Nanobody replacements against a DUF6960 family protein

The target was a DUF6960 family protein from Eubacteriales, possibly a single domain of it: MSYINTWGVYQAFQGIDDDMIDIDDRMNFFGMIPNGKIFECVNAGENLTLRYGDKEFRVNPQLYKVVNEPKYKIGDKVNIISKSKIVKITDINWHIKENTPFYFVQEDGKKSTRRYYESELEKLDEL

The starting nanobody, numbered sequentially along the chain, was: QVQLVETGGGLVQAGGSLRLSCAASGNISSIIASGWFRQAPGKQRELVAAIFSNGSISYADSVKGRFTISRDNTKGSVYLQMNSLKPEDTAVYYCAAVVREGPRDSETYWGRGTQVTVSS

Structure prediction before any mutation:
Amino acid sequence: MSYINTWGVYQAFQGIDDDMIDIDDRMNFFGMIPNGKIFECVNAGENLTLRYGDKEFRVNPQLYKVVNEPKYKIGDKVNIISKSKIVKITDINWHIKENTPFYFVQEDGKKSTRRYYESELEKLDEL
Amino acid sequence: QVQLVETGGGLVQAGGSLRLSCAASGNISSIIASGWFRQAPGKQRELVAAIFSNGSISYADSVKGRFTISRDNTKGSVYLQMNSLKPEDTAVYYCAAVVREGPRDSETYWGRGTQVTVSS
């Protein structure tokens, strides 16, 4: 079965799992702080190609774990319901205990430190 | 934001040595990984060596045992000692640094590159 079009987490420990990441992507992959992030698998062969925003990384399938597809995607404009404020999704992480995505946004020109859950956001109807 | 400047490239005979230096300026305290990539004409850019803030190091198989990456943590400077050079090491060598931009964000910055030419 192919992992293409799945969404997943990739838990690799630097110094232990280095060889699981393609050598040419290794510096950028560990540098982007990958643990907890939800990636899209956009290609599959001997290695998977994982996408996060505008970045892609080739990785060994062994450490890839499929999770539920996030409702919102990096770059989406959404409304924070409690604030009535339009923001842009910048990061998507997996909450292990609650088995749900949570999001970070660009708010007032800055990336937030506060996480938002799906129920706190709504899709901005296109317009 | 960092700026990276490579020095130490040049022409060398096969079997010789060169030492590349990468000077970093700007927000150097936020660098979490540094490395050297190279690109030969008509080829894709490839990692040569990387060093991470936790001290772990990766080398391309083609350079293991011949090249050594090192770092001056105080200055954020990164070095590549290249020994036993071969004509196939001929390339433009680029310094790269991954910089933490926020709690979950990073950006990779690149130098302009320095030419290394190994004559047979």

All structures and binding effects described here came from computation, not measurement.

Changing the binder's Ser106 to Gly, in CDR3, appeared favorable to predicted binding. Serine had hydrogen bonded to the backbone of target Gly31. Glycine gave that up but kept a backbone hydrogen bond to target Lys55, so small size or flexibility may have mattered more than the lost bond. This mutant became the working design.

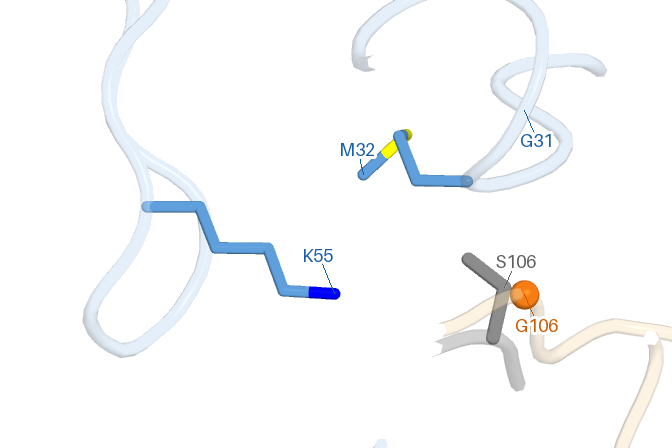
Ser106 to Gly near target Gly31, Met32 and Lys55, with the old side chain gray, the new one orange and target residues blue. In every panel, a dashed line is a polar contact in that particular model; the discussion ignores those that don't recur across predictions.

Once Gly106 was changed to His, the predicted interaction was badly undermined. Glycine's backbone had bonded to target Lys55, but the mutant could not be placed reliably on the target. The ring probably found no room, and glycine stayed.

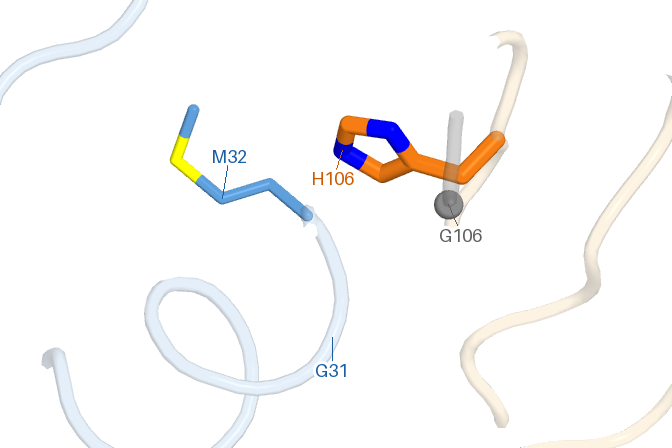
Gly106 to His beside target Gly31 and Met32.

For Ala96 to Ile, at the base of CDR3, the forecast was little change in binding. Isoleucine packed against target Met27, which alanine had only grazed, and the binder's Phe52 and Asn54 picked up contacts with target Arg26 and Gln14, respectively. The added packing brought no evident benefit, and the replacement was not kept.

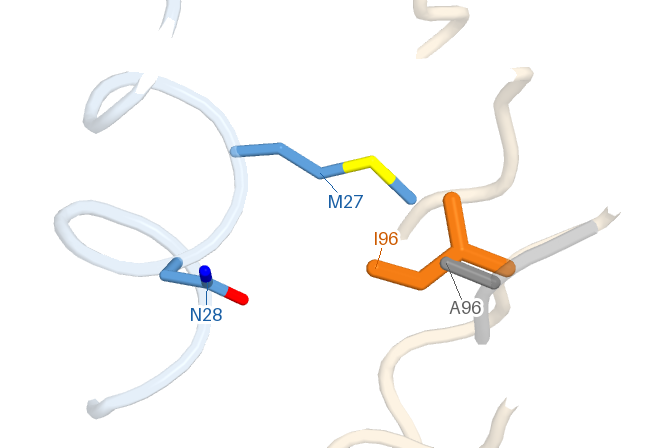
Ala96 to Ile with target Met27 and Asn28.

In the Gly106 to Lys mutant, the binder's modelled hold was much weaker. No dependable pose emerged, so the backbone bond to target Lys55 could not be assessed. Lysine is flexible but long, and crowding or repulsion from Lys55 may have excluded it. Glycine was retained.

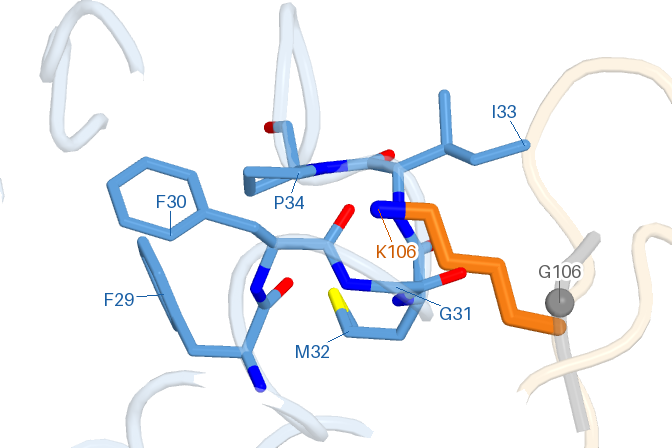
Gly106 to Lys, laid onto the earlier design's pose, with target Phe29 through Pro34.

Computed binding for Ala33 to Leu, in CDR1, was far weaker. Alanine had packed against target Met27, whereas the mutant had no convincing bound arrangement. Leucine suits methionine chemically, so its bulk was the likelier problem. Alanine stayed.

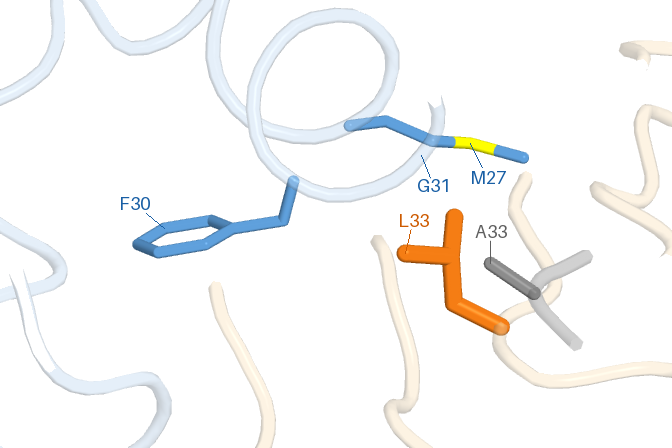
Ala33 to Leu with target Met27, Phe30 and Gly31.

The binding prediction for Phe52 to Tyr, in CDR2, was a gain. Phenylalanine had packed against target Gln14, Met27 and Phe30. Tyrosine kept only the first two, and the binder's Asn54 lost a hydrogen bond to Gln14. These contacts did not explain the improvement, but Tyr52 joined Gly106 in the working design.

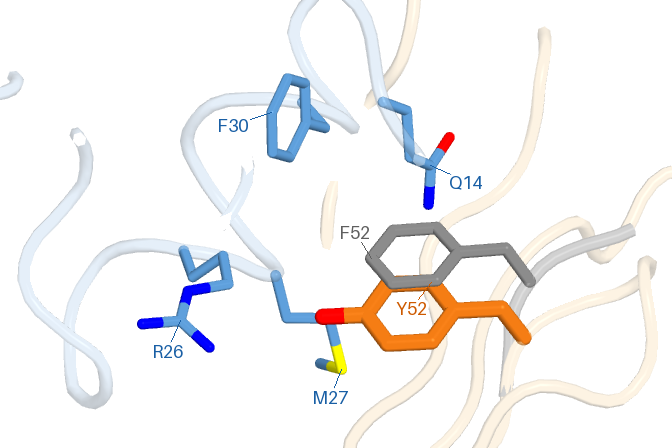
Phe52 to Tyr among target Gln14, Arg26, Met27 and Phe30.

Gly106 to Ala, placed in that design, seemed unfavorable to predicted binding. Glycine had lightly touched target Gly31, Met32, Ile33 and Lys55, while alanine brushed only Gly31 and Lys55. Even a methyl group may have nudged the loop away or restricted its backbone, so glycine remained.

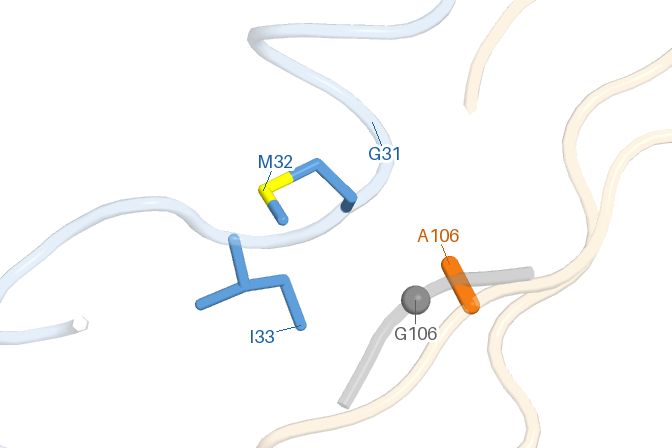
Gly106 to Ala beside target Gly31, Met32 and Ile33.

With Ser56 changed to Arg in CDR2, the modelled interaction was strengthened. Serine had no lasting target contact in the working design, whereas arginine reached just far enough to graze target Gly15 and Asp18. A positive charge near the aspartate may have helped, though no salt bridge appeared. The binder's framework Gln44 also gained a hydrogen bond to target Arg58. Arg56 was carried forward.

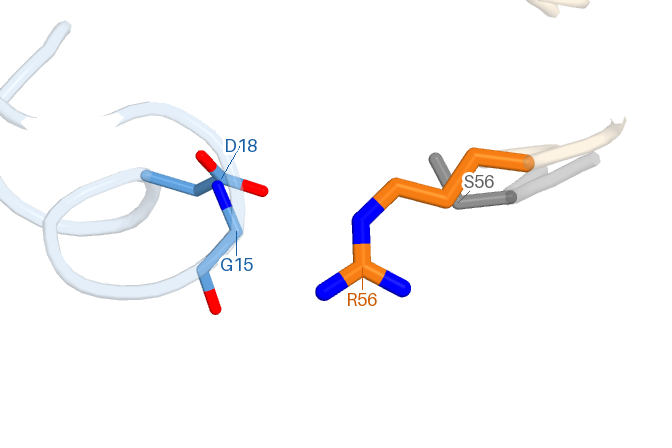
Ser56 to Arg with target Gly15 and Asp18.

Gly102 to Thr, in CDR3, likely left binding about the same. Glycine had skimmed target Ile33, and threonine made no consistent contact, suggesting that this position contributed little. The binder's Asp105 gained a salt bridge to target Lys37 without evident benefit, and the replacement was not adopted.

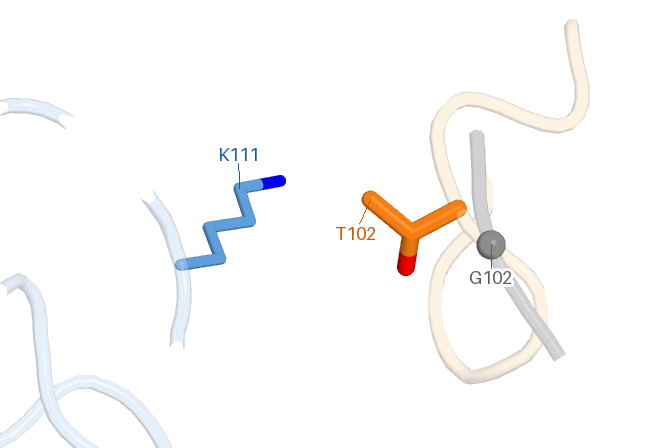
Gly102 to Thr with target Lys111.

In the Ser34 to Met mutant, altered in CDR1, the predicted hold on the target was far weaker. Both side chains made only glancing contact with target Met27. The binder's Arg56 gained packing against target Gly15, but its Gln44 lost the bond to target Arg58 and its Thr108 stopped packing against target Asn28. The longer side chain may have disturbed how the binder sat, and serine was kept.

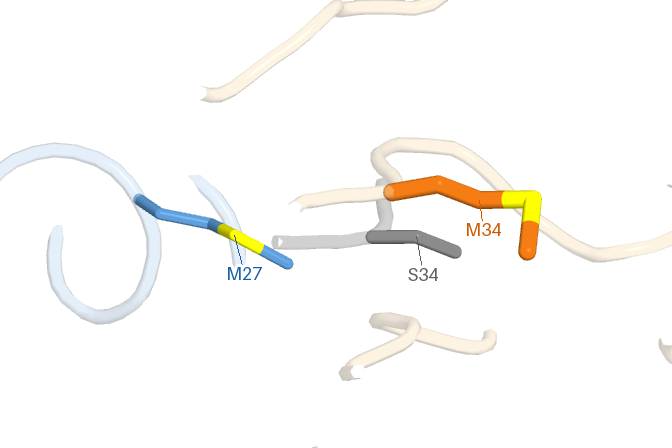
Ser34 to Met beside target Met27.

Computation gave much weaker binding for Val98 to Ser, in CDR3. Valine had packed against target Met27 and Gly31. Serine instead packed against and hydrogen bonded to target Asn28, and the pose shifted. New contacts appeared, including a salt bridge from binder Arg45 to target Asp24. However, the binder's Gln44 lost its bond to target Arg58, and its Leu47 and Arg104 lost their backbone bonds to target Asp24 and Lys37. Valine's hydrophobic packing had probably helped fix the binder's orientation, and it stayed.

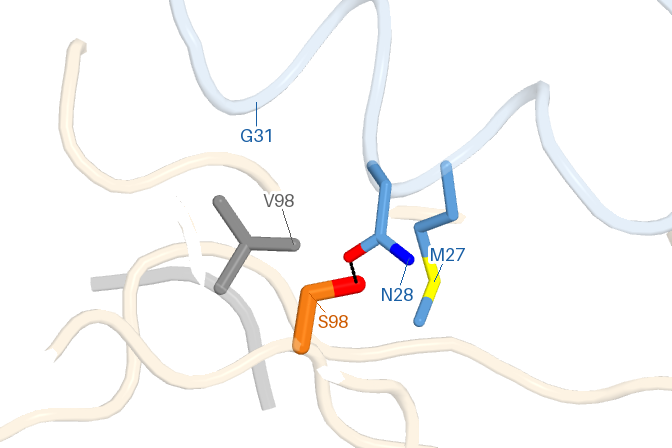
Val98 to Ser with target Met27, Asn28 and Gly31.

The predicted result for Ala33 to Trp was a large loss of binding. Alanine's snug contact with target Met27 gave way to a complex that could not be modelled with confidence. Like leucine, tryptophan seemed too big for the space, and it was rejected.

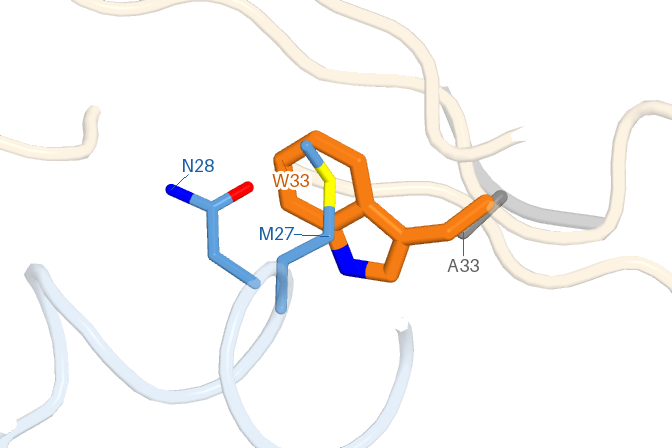
Ala33 to Trp, laid onto the earlier design's pose, with target Met27 and Asn28.

Introducing Gly106 to Ile appeared strongly unfavorable to predicted binding. Glycine had lain lightly against target Gly31, Met32 and Ile33, and the mutant yielded no reliable pose. Aromatic, charged and aliphatic side chains had now all fared badly here, pointing to size as the shared cause. Glycine stayed.

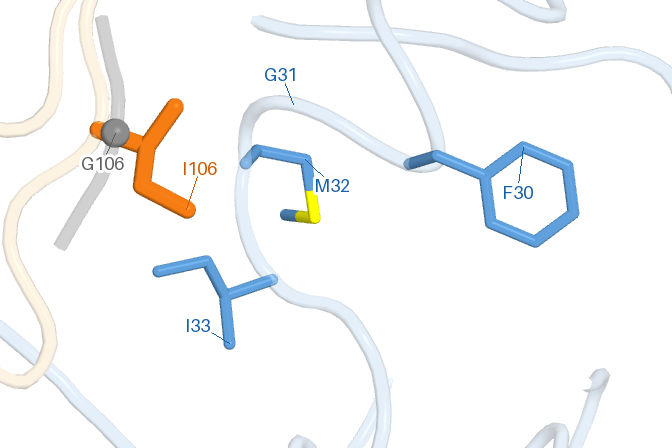
Gly106 to Ile, laid onto the earlier design's pose, with target Phe30 through Ile33.

Once Arg56 was changed to Val, the computed interaction was weakened. Valine still brushed target Asp18 but no longer reached target Gly15, and the bond from binder Gln44 to target Arg58 disappeared. Since serine had also done worse than arginine, length, positive charge or both probably mattered. Arginine was retained.

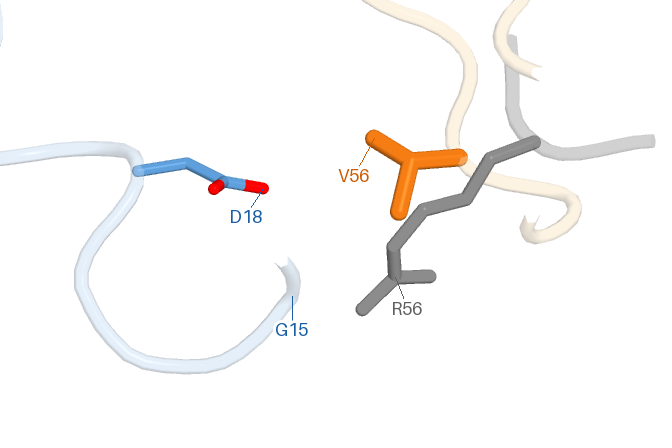
Arg56 to Val with target Gly15 and Asp18.

For Arg104 to Gln, in CDR3, the expectation was essentially unchanged binding. Glutamine lost arginine's packing against target Phe104 but preserved the backbone hydrogen bond to target Lys37, suggesting that the main chain mattered more than the side chain. The working design kept arginine.

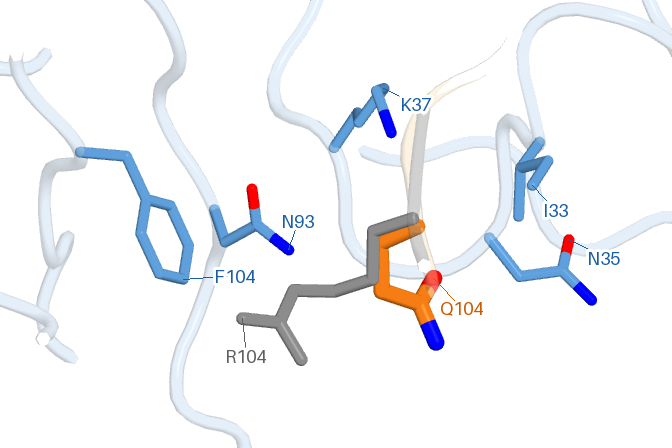
Arg104 to Gln with target Ile33, Asn35, Lys37, Asn93 and Phe104.

The best design overall combined Phe52 to Tyr, Ser56 to Arg and Ser106 to Gly. It was predicted to bind far better than the start, with moderate confidence in the modelled interface. Its sequence was: QVQLVETGGGLVQAGGSLRLSCAASGNISSIIASGWFRQAPGKQRELVAAIYSNGRISYADSVKGRFTISRDNTKGSVYLQMNSLKPEDTAVYYCAAVVREGPRDGETYWGRGTQVTVSS

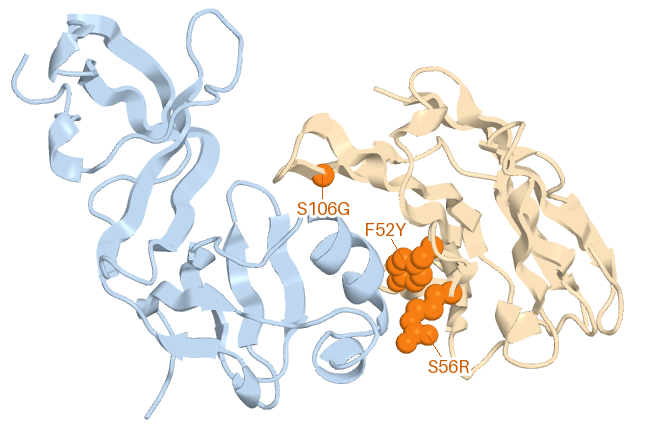
The whole final complex, with the target pale blue, the binder pale orange and the side chains that differ from the start as orange spheres.

The predictions favored a binder fitted closely around the target's helical Met27, against which the binder's Ala33, Phe37, Tyr52 and Val98 all packed. They preferred a small residue at binder position 33, hydrophobic valine over serine at 98, and tyrosine over phenylalanine at 52. Glycine did best at 106, next to target Gly31, and long, positive arginine did best at 56, near target Asp18.

Around that core, the favored design used Leu47 to pack against target Ile23, and the backbones of Leu47 and Arg104 to hydrogen bond to target Asp24 and Lys37. The binder's Gln44 and Thr108 hydrogen bonded to target Arg58 and Asn28, while its Asp105 and Glu107 formed salt bridges with target Lys111 and Lys55. Like charges remained close between binder Glu46 and target Asp24, and between binder Asp105 and target Asp91. None of these side chains except Arg104 was varied, so their individual worth was untested.

Binder positions 96, 102 and 104 each tolerated the one replacement tried. Above all, the predictions favored avoiding added bulk at 33, 34 and 106, and keeping the hydrophobic packing at 98 instead of trading it for a hydrogen bond.